Side-chain changes in a nanobody designed against an Opitutaceae plasmid stabilization protein

The target was a plasmid stabilization protein from unclassified Opitutaceae, possibly one domain of it: MPPGYDFSLSSKAIRSLLGASTRWRRMTMDAIEQLAGNPFAEADLKESSSEGRTYPVVVRENIIITYWVDHGARIVHVMLIEFVKD

The starting nanobody, numbered sequentially along its chain, was: QVQLQESGGGLVQPGGSLRLSCAASGFTGDFLIMGWFRQAPGKEREFVAASLRIRGRTNYADSVKGRFTISTDNAKNTVYLQMNSLNSGDTAVYYCAAITRYSGRLTGPESYAYWGQGTQVTVSS

Computed backbone of the complex, before any changes:
Amino acid sequence: MPPGYDFSLSSKAIRSLLGASTRWRRMTMDAIEQLAGNPFAEADLKESSSEGRTYPVVVRENIIITYWVDHGARIVHVMLIEFVKD
Amino acid sequence: QVQLQESGGGLVQPGGSLRLSCAASGFTGDFLIMGWFRQAPGKEREFVAASLRIRGRTNYADSVKGRFTISTDNAKNTVYLQMNSLNSGDTAVYYCAAITRYSGRLTGPESYAYWGQGTQVTVSS
């Protein structure tokens, strides 16, 4: 049974977390740990660049996480964290 | 109350194209996800495509990848489905659907709280 992956946060992701409430930060960190613990899980959505590269996107409640999985390094790289008001 | 209204259905020859539209009204917050399902006679309603409203982050059913494109116009609270290279297997009633609070499977109809009345797409020679 392989262990989960580590994770990293971009500077944009860090700024989003620093600007969030304690509740939102806690929920977001839980979601990131779930992604790192299940690095092969299928994402909810994909974001395509004009260059054809795609990035997985997961949605947890009102939290949107854009990431990619570096299987060579065994790291989930979190690129963006966005919070959507209901 | 929240209402979704589809338009753009019709009769088209194999290989043809149609563009469906779905306008949302009655919302006071942000939609999170808008999508399309379809149902052919005698079959279960199946997922076609969905998009995160704020930015074009998408999911497509395998049967439509490369032929269908979902897009959004946030200013109009509208989602579009451009359908190209249509074949007889695409004949169905197409339903617009929306999630305002996501807590489940994107491709399952049970995750969607709001539904349009449907628009018929018929592909025949």
């Amino acid at each position: 049974m392989p262990p989960g992956y580590d994770f990293s946060l971009s500077s944009k992701a860090i700024r989003s977390l620093l600007g969030a409430s304690t509740r939102w930060r806690r929920m977001t960190m839980d979601a990131i740990e779930q992604l790192a613990g299940n690095p092969f899980a299928e994402a909810d959505l994909k974001e395509s660049s004009s260059e054809g590269r795609t990035y997985p996107v997961v949605v947890r409640e009102n939290i949107i996480i854009t990431y990619w999985v570096d299987h060579g390094a065994r790291i989930v790289h979190v690129m963006l964290i966005e919070f959507v008001k209901d | 109350q929240v209402q979704l209204q589809e338009s753009g259905g019709g009769l088209v020859q194999p290989g043809g194209s149609l563009r469906l539209s779905c306008a949302a009204s009655g919302f006071t917050g942000d939609f999170l996800i808008m999508g399309w399902f379809r149902q052919a006679p005698g079959k279960e309603r199946e997922f076609v495509a969905a998009s995160l409203r704020i930015r074009g982050r998408t999911n497509y059913a395998d049967s439509v990848k490369g032929r269908f494109t979902i897009s959004t116009d946030n200013a109009k609270n509208t989602v579009y489905l451009q359908m190209n290279s249509l074949n007889s297997g695409d004949t169905a009633v197409y339903y617009c659907a929306a999630i305002t609070r996501y807590s489940g499977r994107l491709t399952g109809p049970e995750s969607y709280a709001y539904w349009g009345q449907g628009t018929q797409v018929t592909v025949s020679s």

All structures and binding outcomes here are predictions, with no measured affinities behind them.

The first mutant changed Arg101 to Tyr and Tyr102 to Arg in the nanobody's CDR3. Arg101 had formed a salt bridge with target Glu61, while Tyr102 had hydrogen-bonded to target Asp44 and packed against it and Val59. Computed binding went down relative to the starting nanobody, which remained the working design. The complex could not be modelled reliably, but losing the charge pair may have contributed.

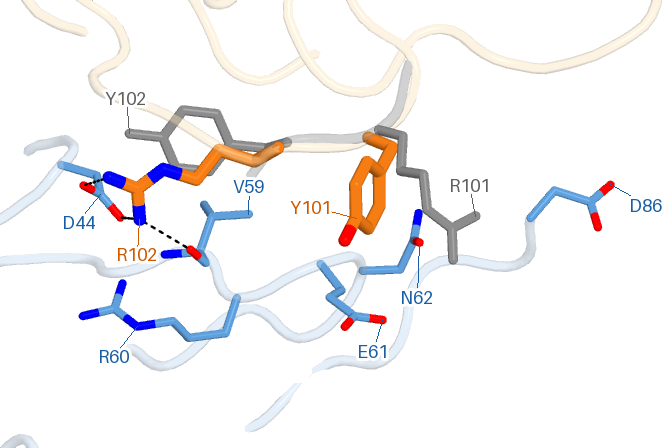
Arg101 to Tyr and Tyr102 to Arg near target Asp44, Val59 and Glu61, with old side chains gray, new ones orange and target residues blue. Here and below, any dashes link polar atoms that lie close in one sampled model; the discussion ignores those that don't recur across predictions.

Arg55 to Tyr in CDR2 was paired with Leu106 to Ser in CDR3. The arginine had formed salt bridges with target Glu47 and Glu82, and the leucine had rested on target Leu45. The mutant underperformed badly in silico, with no dependable pose. Removing both a complementary charge and a hydrophobic contact was probably costly.

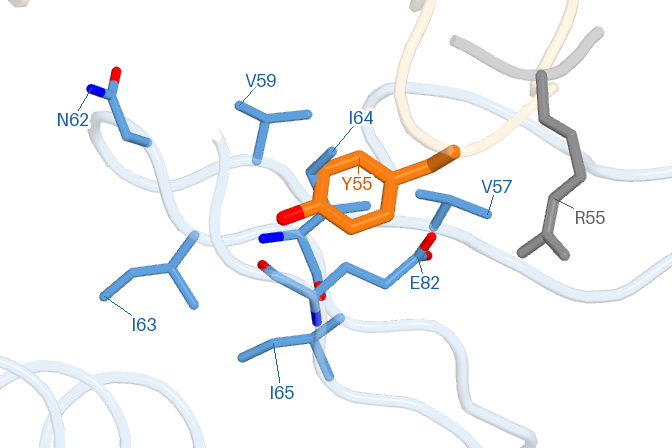
Arg55 to Tyr, overlaid on the earlier pose, with target Val57, Ile64 and Glu82.

Two CDR2 changes followed, Leu52 to Trp and Thr58 to Glu. Leu52 had packed against target Ile64, and the backbone of Thr58 had hydrogen-bonded to that of target Lys46. Computed binding went down sharply, and the binding mode was uncertain. Tryptophan may have been too bulky for the leucine's space.

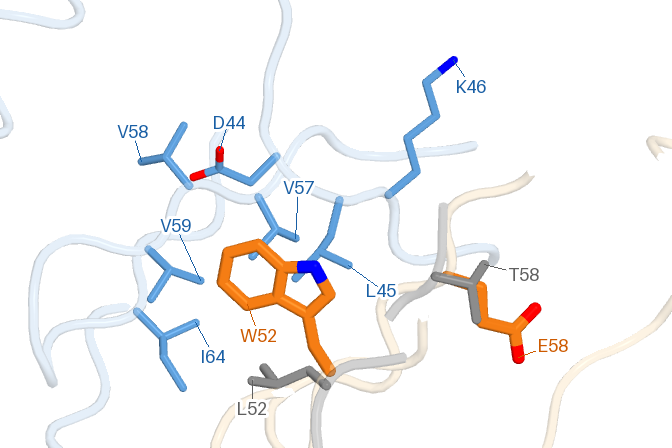
Leu52 to Trp and Thr58 to Glu, overlaid on the earlier pose, with target Leu45, Lys46 and Ile64.

Another mutant combined Ala50 to Met with Thr58 to Met in CDR2, where Ala50 had only grazed target Leu45 and Thr58 had paired with the target backbone at Lys46. It underperformed by a wide margin in silico. No reliable complex emerged, so crowding by the longer side chains was only a possibility.

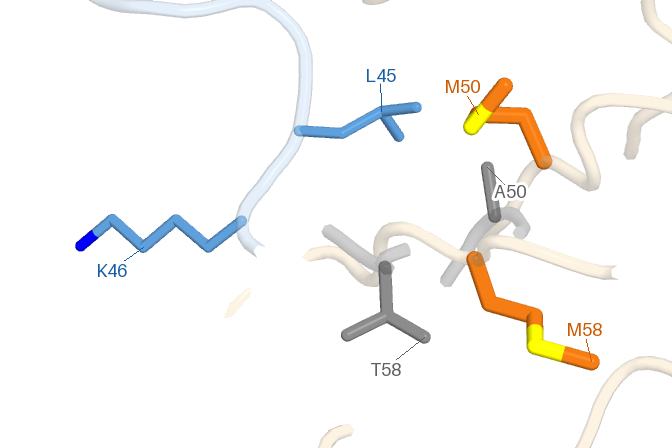
Ala50 to Met and Thr58 to Met beside target Leu45 and Lys46.

Gly56 to Asn in CDR2 was tested with Tyr102 to Asn in CDR3. Gly56 had lightly touched target Lys46, and Tyr102 had engaged target Asp44 and Val59. Computed binding went up, and both changes entered the working design. Asn56 merely brushed target Lys46 and Glu47, whereas Asn102 packed on target Val59, hydrogen-bonded to its backbone and made a backbone-to-backbone hydrogen bond with target Glu61. Thr100 gained a backbone hydrogen bond to target Asn62, and Arg101 and Leu106 gained packing on target Glu61 and Asp44, respectively. Replacing the large tyrosine may have let CDR3 settle closer, although neither change was tested alone.

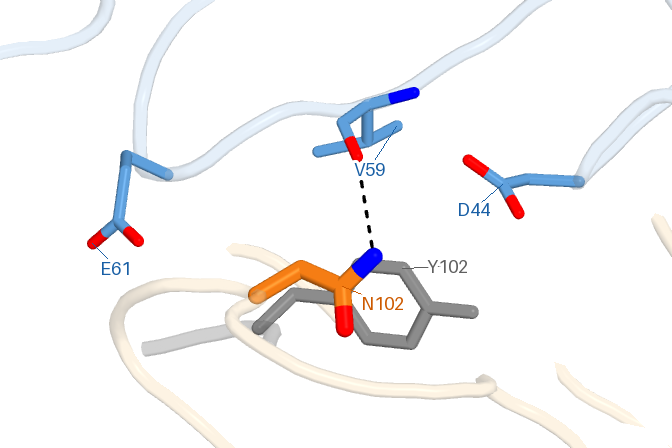
Tyr102 to Asn with target Asp44, Val59 and Glu61.

Arg57 to Leu in CDR2 was then combined with Arg101 to His. Arg57 had lain against target Leu45, Glu47 and Val57, forming salt bridges with Glu47 and Glu82; Arg101 had packed and paired with target Glu61. This mutant underperformed the working design in silico. Leu57 retained the packing and added target Lys46, and His101 still touched Glu61, but the salt bridges at both positions were gone. Packing apparently did not make up for their combined loss.

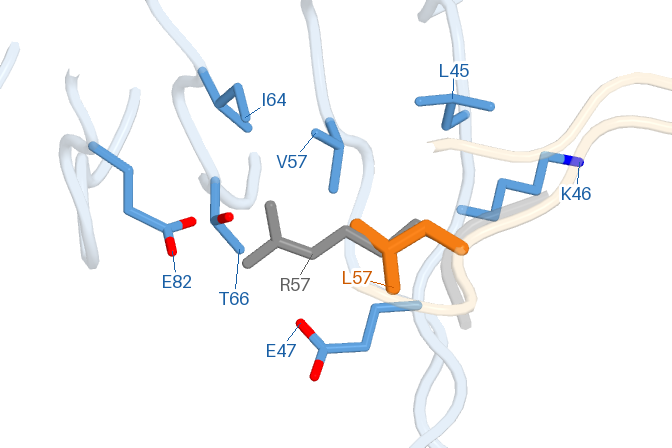
Arg57 to Leu among target Leu45, Glu47, Val57 and Glu82.

Within CDR3, Thr100 to Gly accompanied Asn102 to Asp. Thr100 had made a backbone hydrogen bond to target Asn62, and Asn102 had bonded to the target backbone at Val59 and Glu61. Computed binding went down steeply, without a trustworthy pose. Aspartate may have been repelled by target Asp44 and Glu61, and glycine may have loosened the loop.

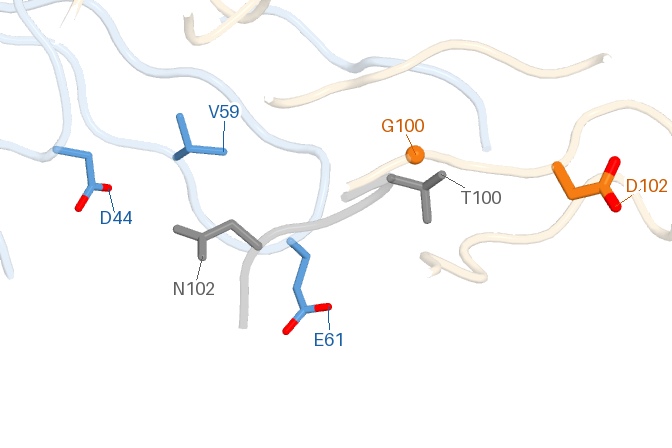
Thr100 to Gly and Asn102 to Asp, overlaid on the earlier pose, with target Asp44, Val59 and Glu61.

A triple mutant carried Ala50 to Pro, Leu52 to Gly and Leu106 to Arg. Ala50 had skimmed target Leu45, Leu52 had packed on target Leu45 and Ile64, and Leu106 on target Asp44 and Leu45. It underperformed severely in silico and could not be placed with confidence. Losing the leucines likely stripped hydrophobic cover from Leu45, and proline may have distorted the nanobody's backbone.

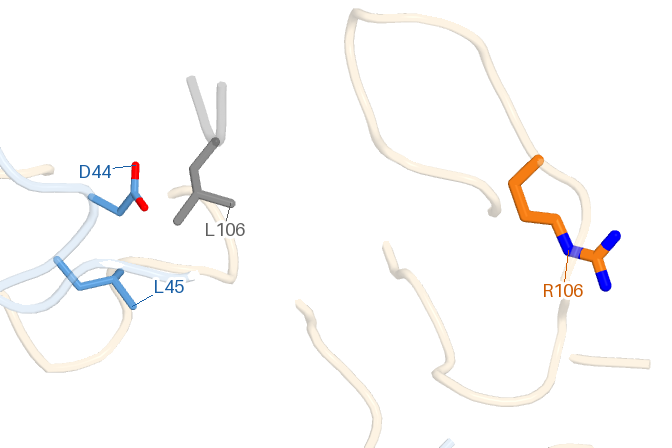
Leu106 to Arg, overlaid on the earlier pose, with target Asp44 and Leu45.

Leu32 to Val in CDR1 came with Asn56 to Asp and Thr58 to Arg. Leu32 had packed on target Val84, Asn56 had brushed target Lys46 and Glu47, and Thr58 had bonded to the Lys46 backbone. Computed binding went down greatly, leaving the interface unresolved. Valine may have fitted less well than leucine, and the new charges may have met like ones, Asp56 at target Glu47 and Arg58 at target Lys46.

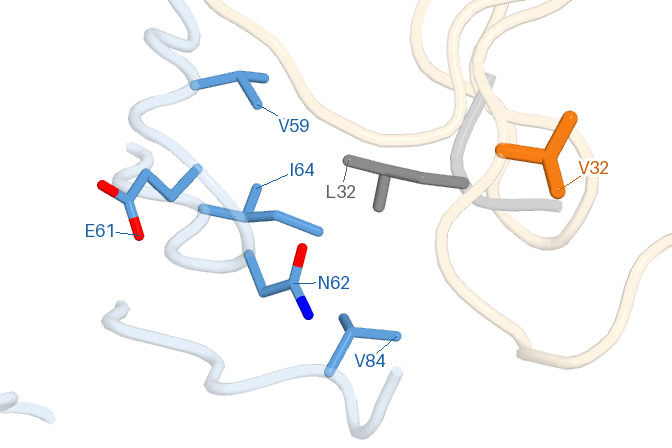
Leu32 to Val near target Val59, Ile64 and Val84.

The next changes were Arg57 to Gln and, in CDR3, Ser103 to Asp. Arg57 had supplied packing and salt bridges to target Glu47 and Glu82, while Ser103 had only just reached target Glu61. In silico the mutant underperformed heavily and gave no credible pose. Removing a positive charge while adding a negative one probably suited this acidic surface poorly.

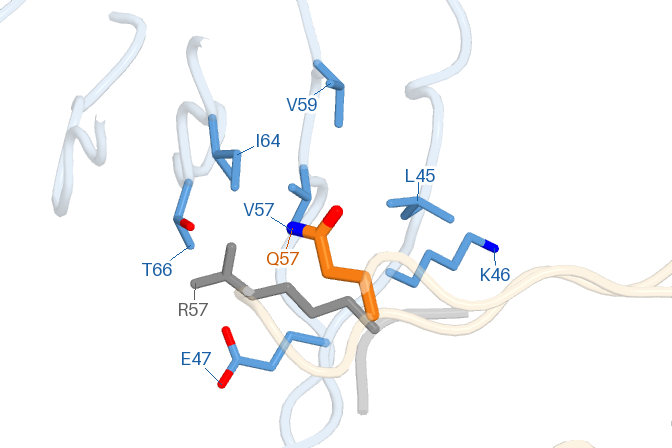
Arg57 to Gln, overlaid on the earlier pose, with target Leu45, Glu47 and Val57.

Leu52 to Ile was paired with Arg55 to Asn. Leu52 had covered target Leu45 and Ile64, and Arg55 had bridged target Glu47 and Glu82. Computed binding went down markedly, and the pose was again doubtful. Short, neutral asparagine could not reproduce the salt bridges, a plausible cause, though isoleucine's different branching may also have mattered.

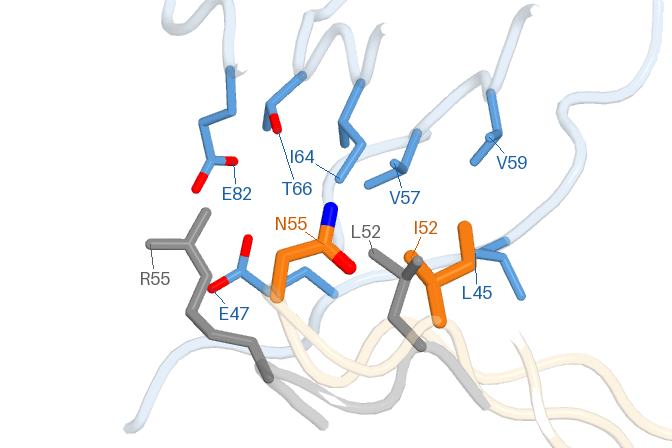
Leu52 to Ile and Arg55 to Asn, overlaid on the earlier pose, with target Leu45, Glu47, Ile64 and Glu82.

Thr58 to Asp and Thr100 to Arg altered residues whose backbones had hydrogen-bonded to target Lys46 and Asn62, respectively. The mutant strongly underperformed in silico. Asp58 preserved its backbone bond, while Arg100 made only glancing contact with Asn62. The contacts did not explain so large a drop, although an added negative charge near target Glu47 may have been unfavorable.

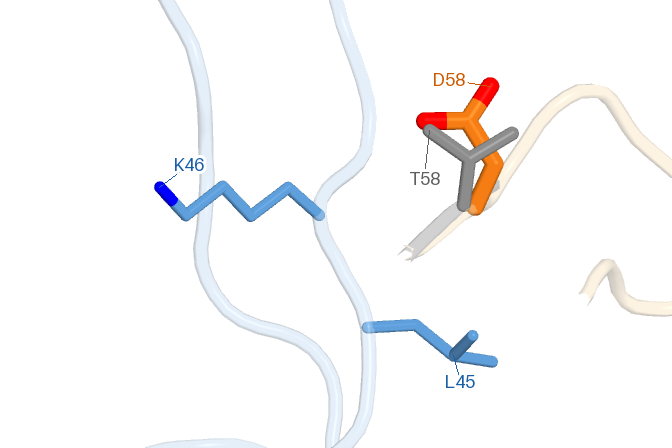
Thr58 to Asp beside target Leu45 and Lys46.

Arg57 to Ser was combined with Ile99 to Leu in CDR3. Arg57 had packed on target Leu45, Glu47 and Val57 and paired with Glu47 and Glu82; Ile99 had no consistent target contact. The mutant outperformed the working design in silico and replaced it. Ser57 packed on target Leu45 and Glu47 and hydrogen-bonded to the latter, while Leu99 stayed out of the interface. Arg55 gained packing on target Glu47 and a hydrogen bond to target Thr66, although Arg101 came near the like charge of target Arg23. The salt bridges from position 57 were thus dispensable in this combination. A small serine may have given Arg55 room that leucine and glutamine had not, but an indirect effect of Leu99 could not be excluded.

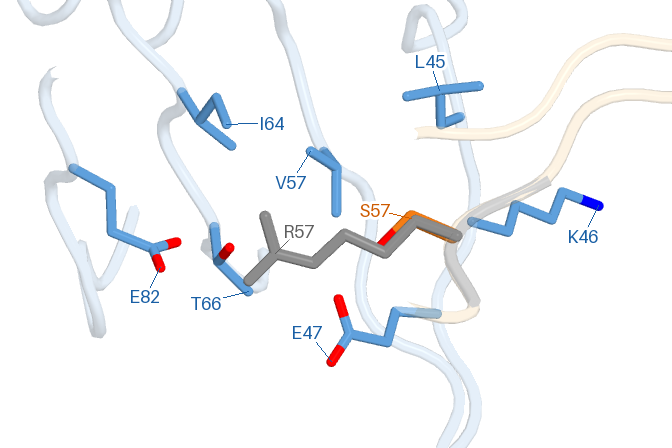
Arg57 to Ser with target Leu45, Glu47, Thr66 and Glu82.

Thr58 to Tyr, Thr100 to Arg and Asn102 to His were introduced together. The old residues had made hydrogen bonds involving the backbone: Thr58 with target Lys46, Thr100 with target Asn62, and Asn102 with target Val59 and Glu61. Computed binding went up, and all three changes were carried forward. Tyr58 kept the backbone bond, packed against target Lys46 and Glu47, and hydrogen-bonded to target Ser48. Arg100 and His102 had no persistent contacts. Leu32 gained packing on target Asn62, while Ser57 lost its packing on target Leu45 and its bond to Glu47. A ring lying along the target strand with a hydroxyl at its tip was the likeliest benefit, particularly since Arg100 had fared poorly alongside Asp58, but no mutant isolated it.

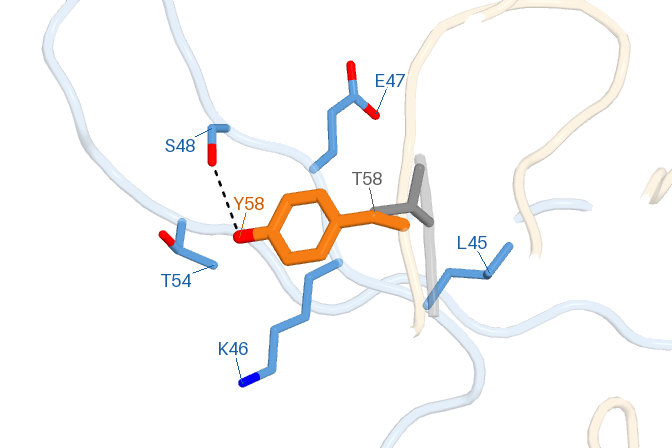
Thr58 to Tyr along target Lys46, Glu47 and Ser48.

Leu32 to Ser was tested with Ser51 to Tyr in CDR2. Leu32 by now nestled among target Val59, Asn62, Ile64 and Val84, whereas Ser51 scarcely met target Leu45. The mutant fell far behind, underperforming in silico with no well-defined complex. Small, polar serine probably left a largely hydrophobic patch uncovered, and tyrosine may have crowded CDR2.

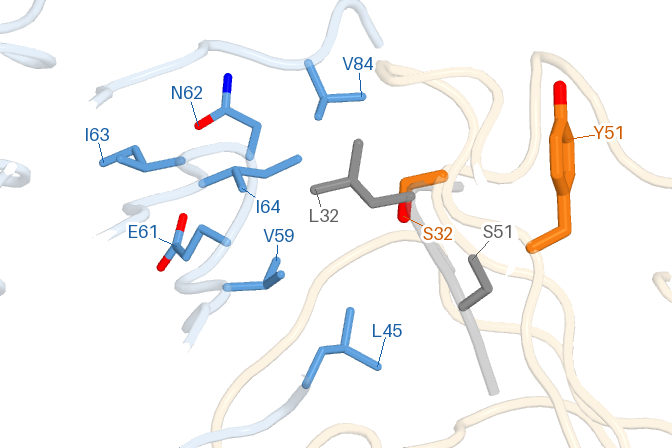
Leu32 to Ser and Ser51 to Tyr with target Leu45, Val59, Ile64 and Val84.

Another mutant joined Leu32 to Ile, Arg55 to Trp and Tyr58 to Arg. Leu32 had filled that same patch, Arg55 had engaged target Glu47, Thr66 and Glu82, and Tyr58 had lain along target Lys46 to Ser48. Computed binding went down substantially, and no pose was convincing. Loss of the arginine's salt bridges and the tyrosine's packing could each have contributed.

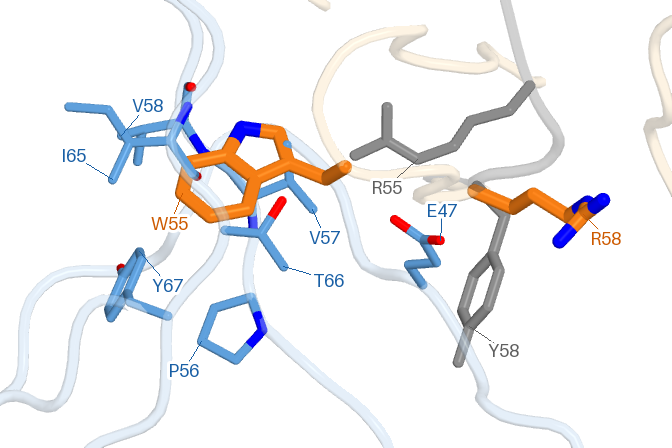
Arg55 to Trp and Tyr58 to Arg, overlaid on the earlier pose, with target Glu47, Val57 and Thr66.

Gly29 to Ser in CDR1 accompanied Tyr58 to Gln and Leu106 to Ile. Gly29 had grazed target Lys85, Tyr58 had contacted target Lys46, Glu47 and Ser48, and Leu106 had rested on target Asp44 and Leu45. The mutant underperformed greatly in silico, and its pose shifted. Ser29 brushed target Lys85 and Asp86, and Ile106 kept the leucine's partners, but Gln58 retained only the backbone bond. This pointed to the lost tyrosine contacts as a likely cause.

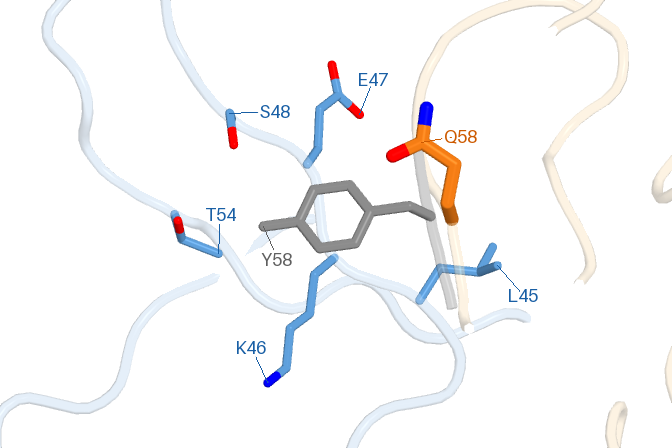
Tyr58 to Gln beside target Lys46, Glu47 and Ser48.

Asn56 to Phe was paired with Leu106 to Lys. Asn56 had made slight contact with target Glu47, and Leu106 had packed on target Asp44 and Leu45. Computed binding went down a long way. Phe56 remained peripheral, while Lys106 formed a salt bridge with Asp44 and packed on it and target Val59, leaving Leu45. Ser57 regained packing on target Leu45, and Leu32 lost it on target Asn62. The new charge pair seemed a poor exchange for the leucine's hydrophobic contact, though the phenylalanine may have shared responsibility.

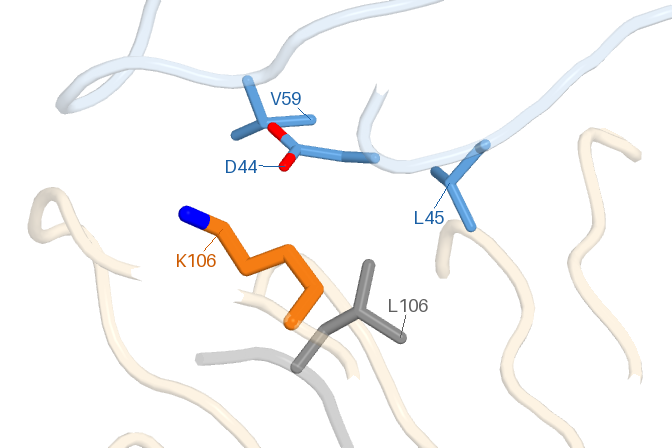
Leu106 to Lys with target Asp44, Leu45 and Val59.

Gly29 to Ile came with Arg53 to Pro and Ser57 to Asp in CDR2. Gly29 had lightly touched target Lys85, Arg53 had no lasting contact, and Ser57 had skimmed target Leu45 and Lys46. This mutant underperformed by far in silico, and its placement was unreliable. Aspartate near target Glu47 may have been repelled, and the other changes may have strained their loops.

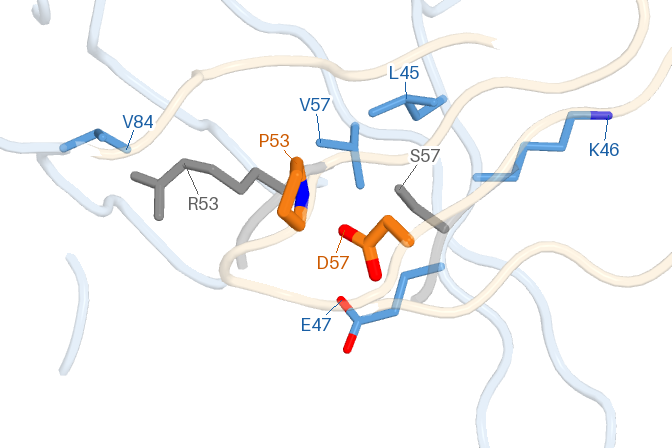
Arg53 to Pro and Ser57 to Asp, overlaid on the earlier pose, with target Leu45, Lys46 and Glu47.

The best design overall carried Gly56 to Asn, Arg57 to Ser, Thr58 to Tyr, Ile99 to Leu, Thr100 to Arg and Tyr102 to His. It greatly outperformed the starting nanobody in silico and had a confidently predicted interface. Its sequence was: QVQLQESGGGLVQPGGSLRLSCAASGFTGDFLIMGWFRQAPGKEREFVAASLRIRNSYNYADSVKGRFTISTDNAKNTVYLQMNSLNSGDTAVYYCAALRRHSGRLTGPESYAYWGQGTQVTVSS

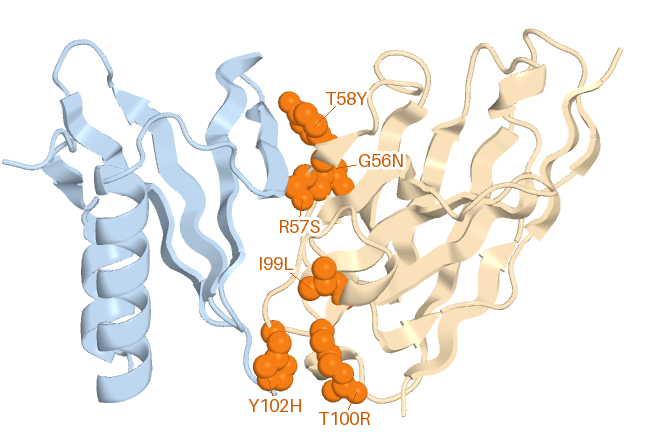
The final complex, with the target pale blue, the nanobody pale orange and side chains differing from the start as orange spheres.

Taken together, the predictions favored hydrophobic cover for target Leu45, Val59, Ile64 and Val84, supplied by nanobody Leu32, Ile33, Leu52, Ile54 and Leu106. They favored arginine at nanobody position 55, facing target Glu47, Glu82 and Thr66, with a small neutral neighbor at 57. Along the target strand from Asp44 to Ser48, the preferred arrangement had Asn59 bonding to the Asp44 backbone and Tyr58 adding ring packing and a side-chain hydrogen bond to its backbone pairing. Arg101, which finally packed on target Glu61 and Asn62 and formed a salt bridge with target Asp86, suited the acidic loops, while position 102 accepted asparagine or histidine.

The predictions argued against adding acidic residues to the nanobody near this carboxylate-rich surface, removing the charge at 55 or 101, and replacing Tyr58 or the leucines at 32, 52 and 106, even with similar side chains. Because every mutant carried several changes, these preferences remained inferences for any single position.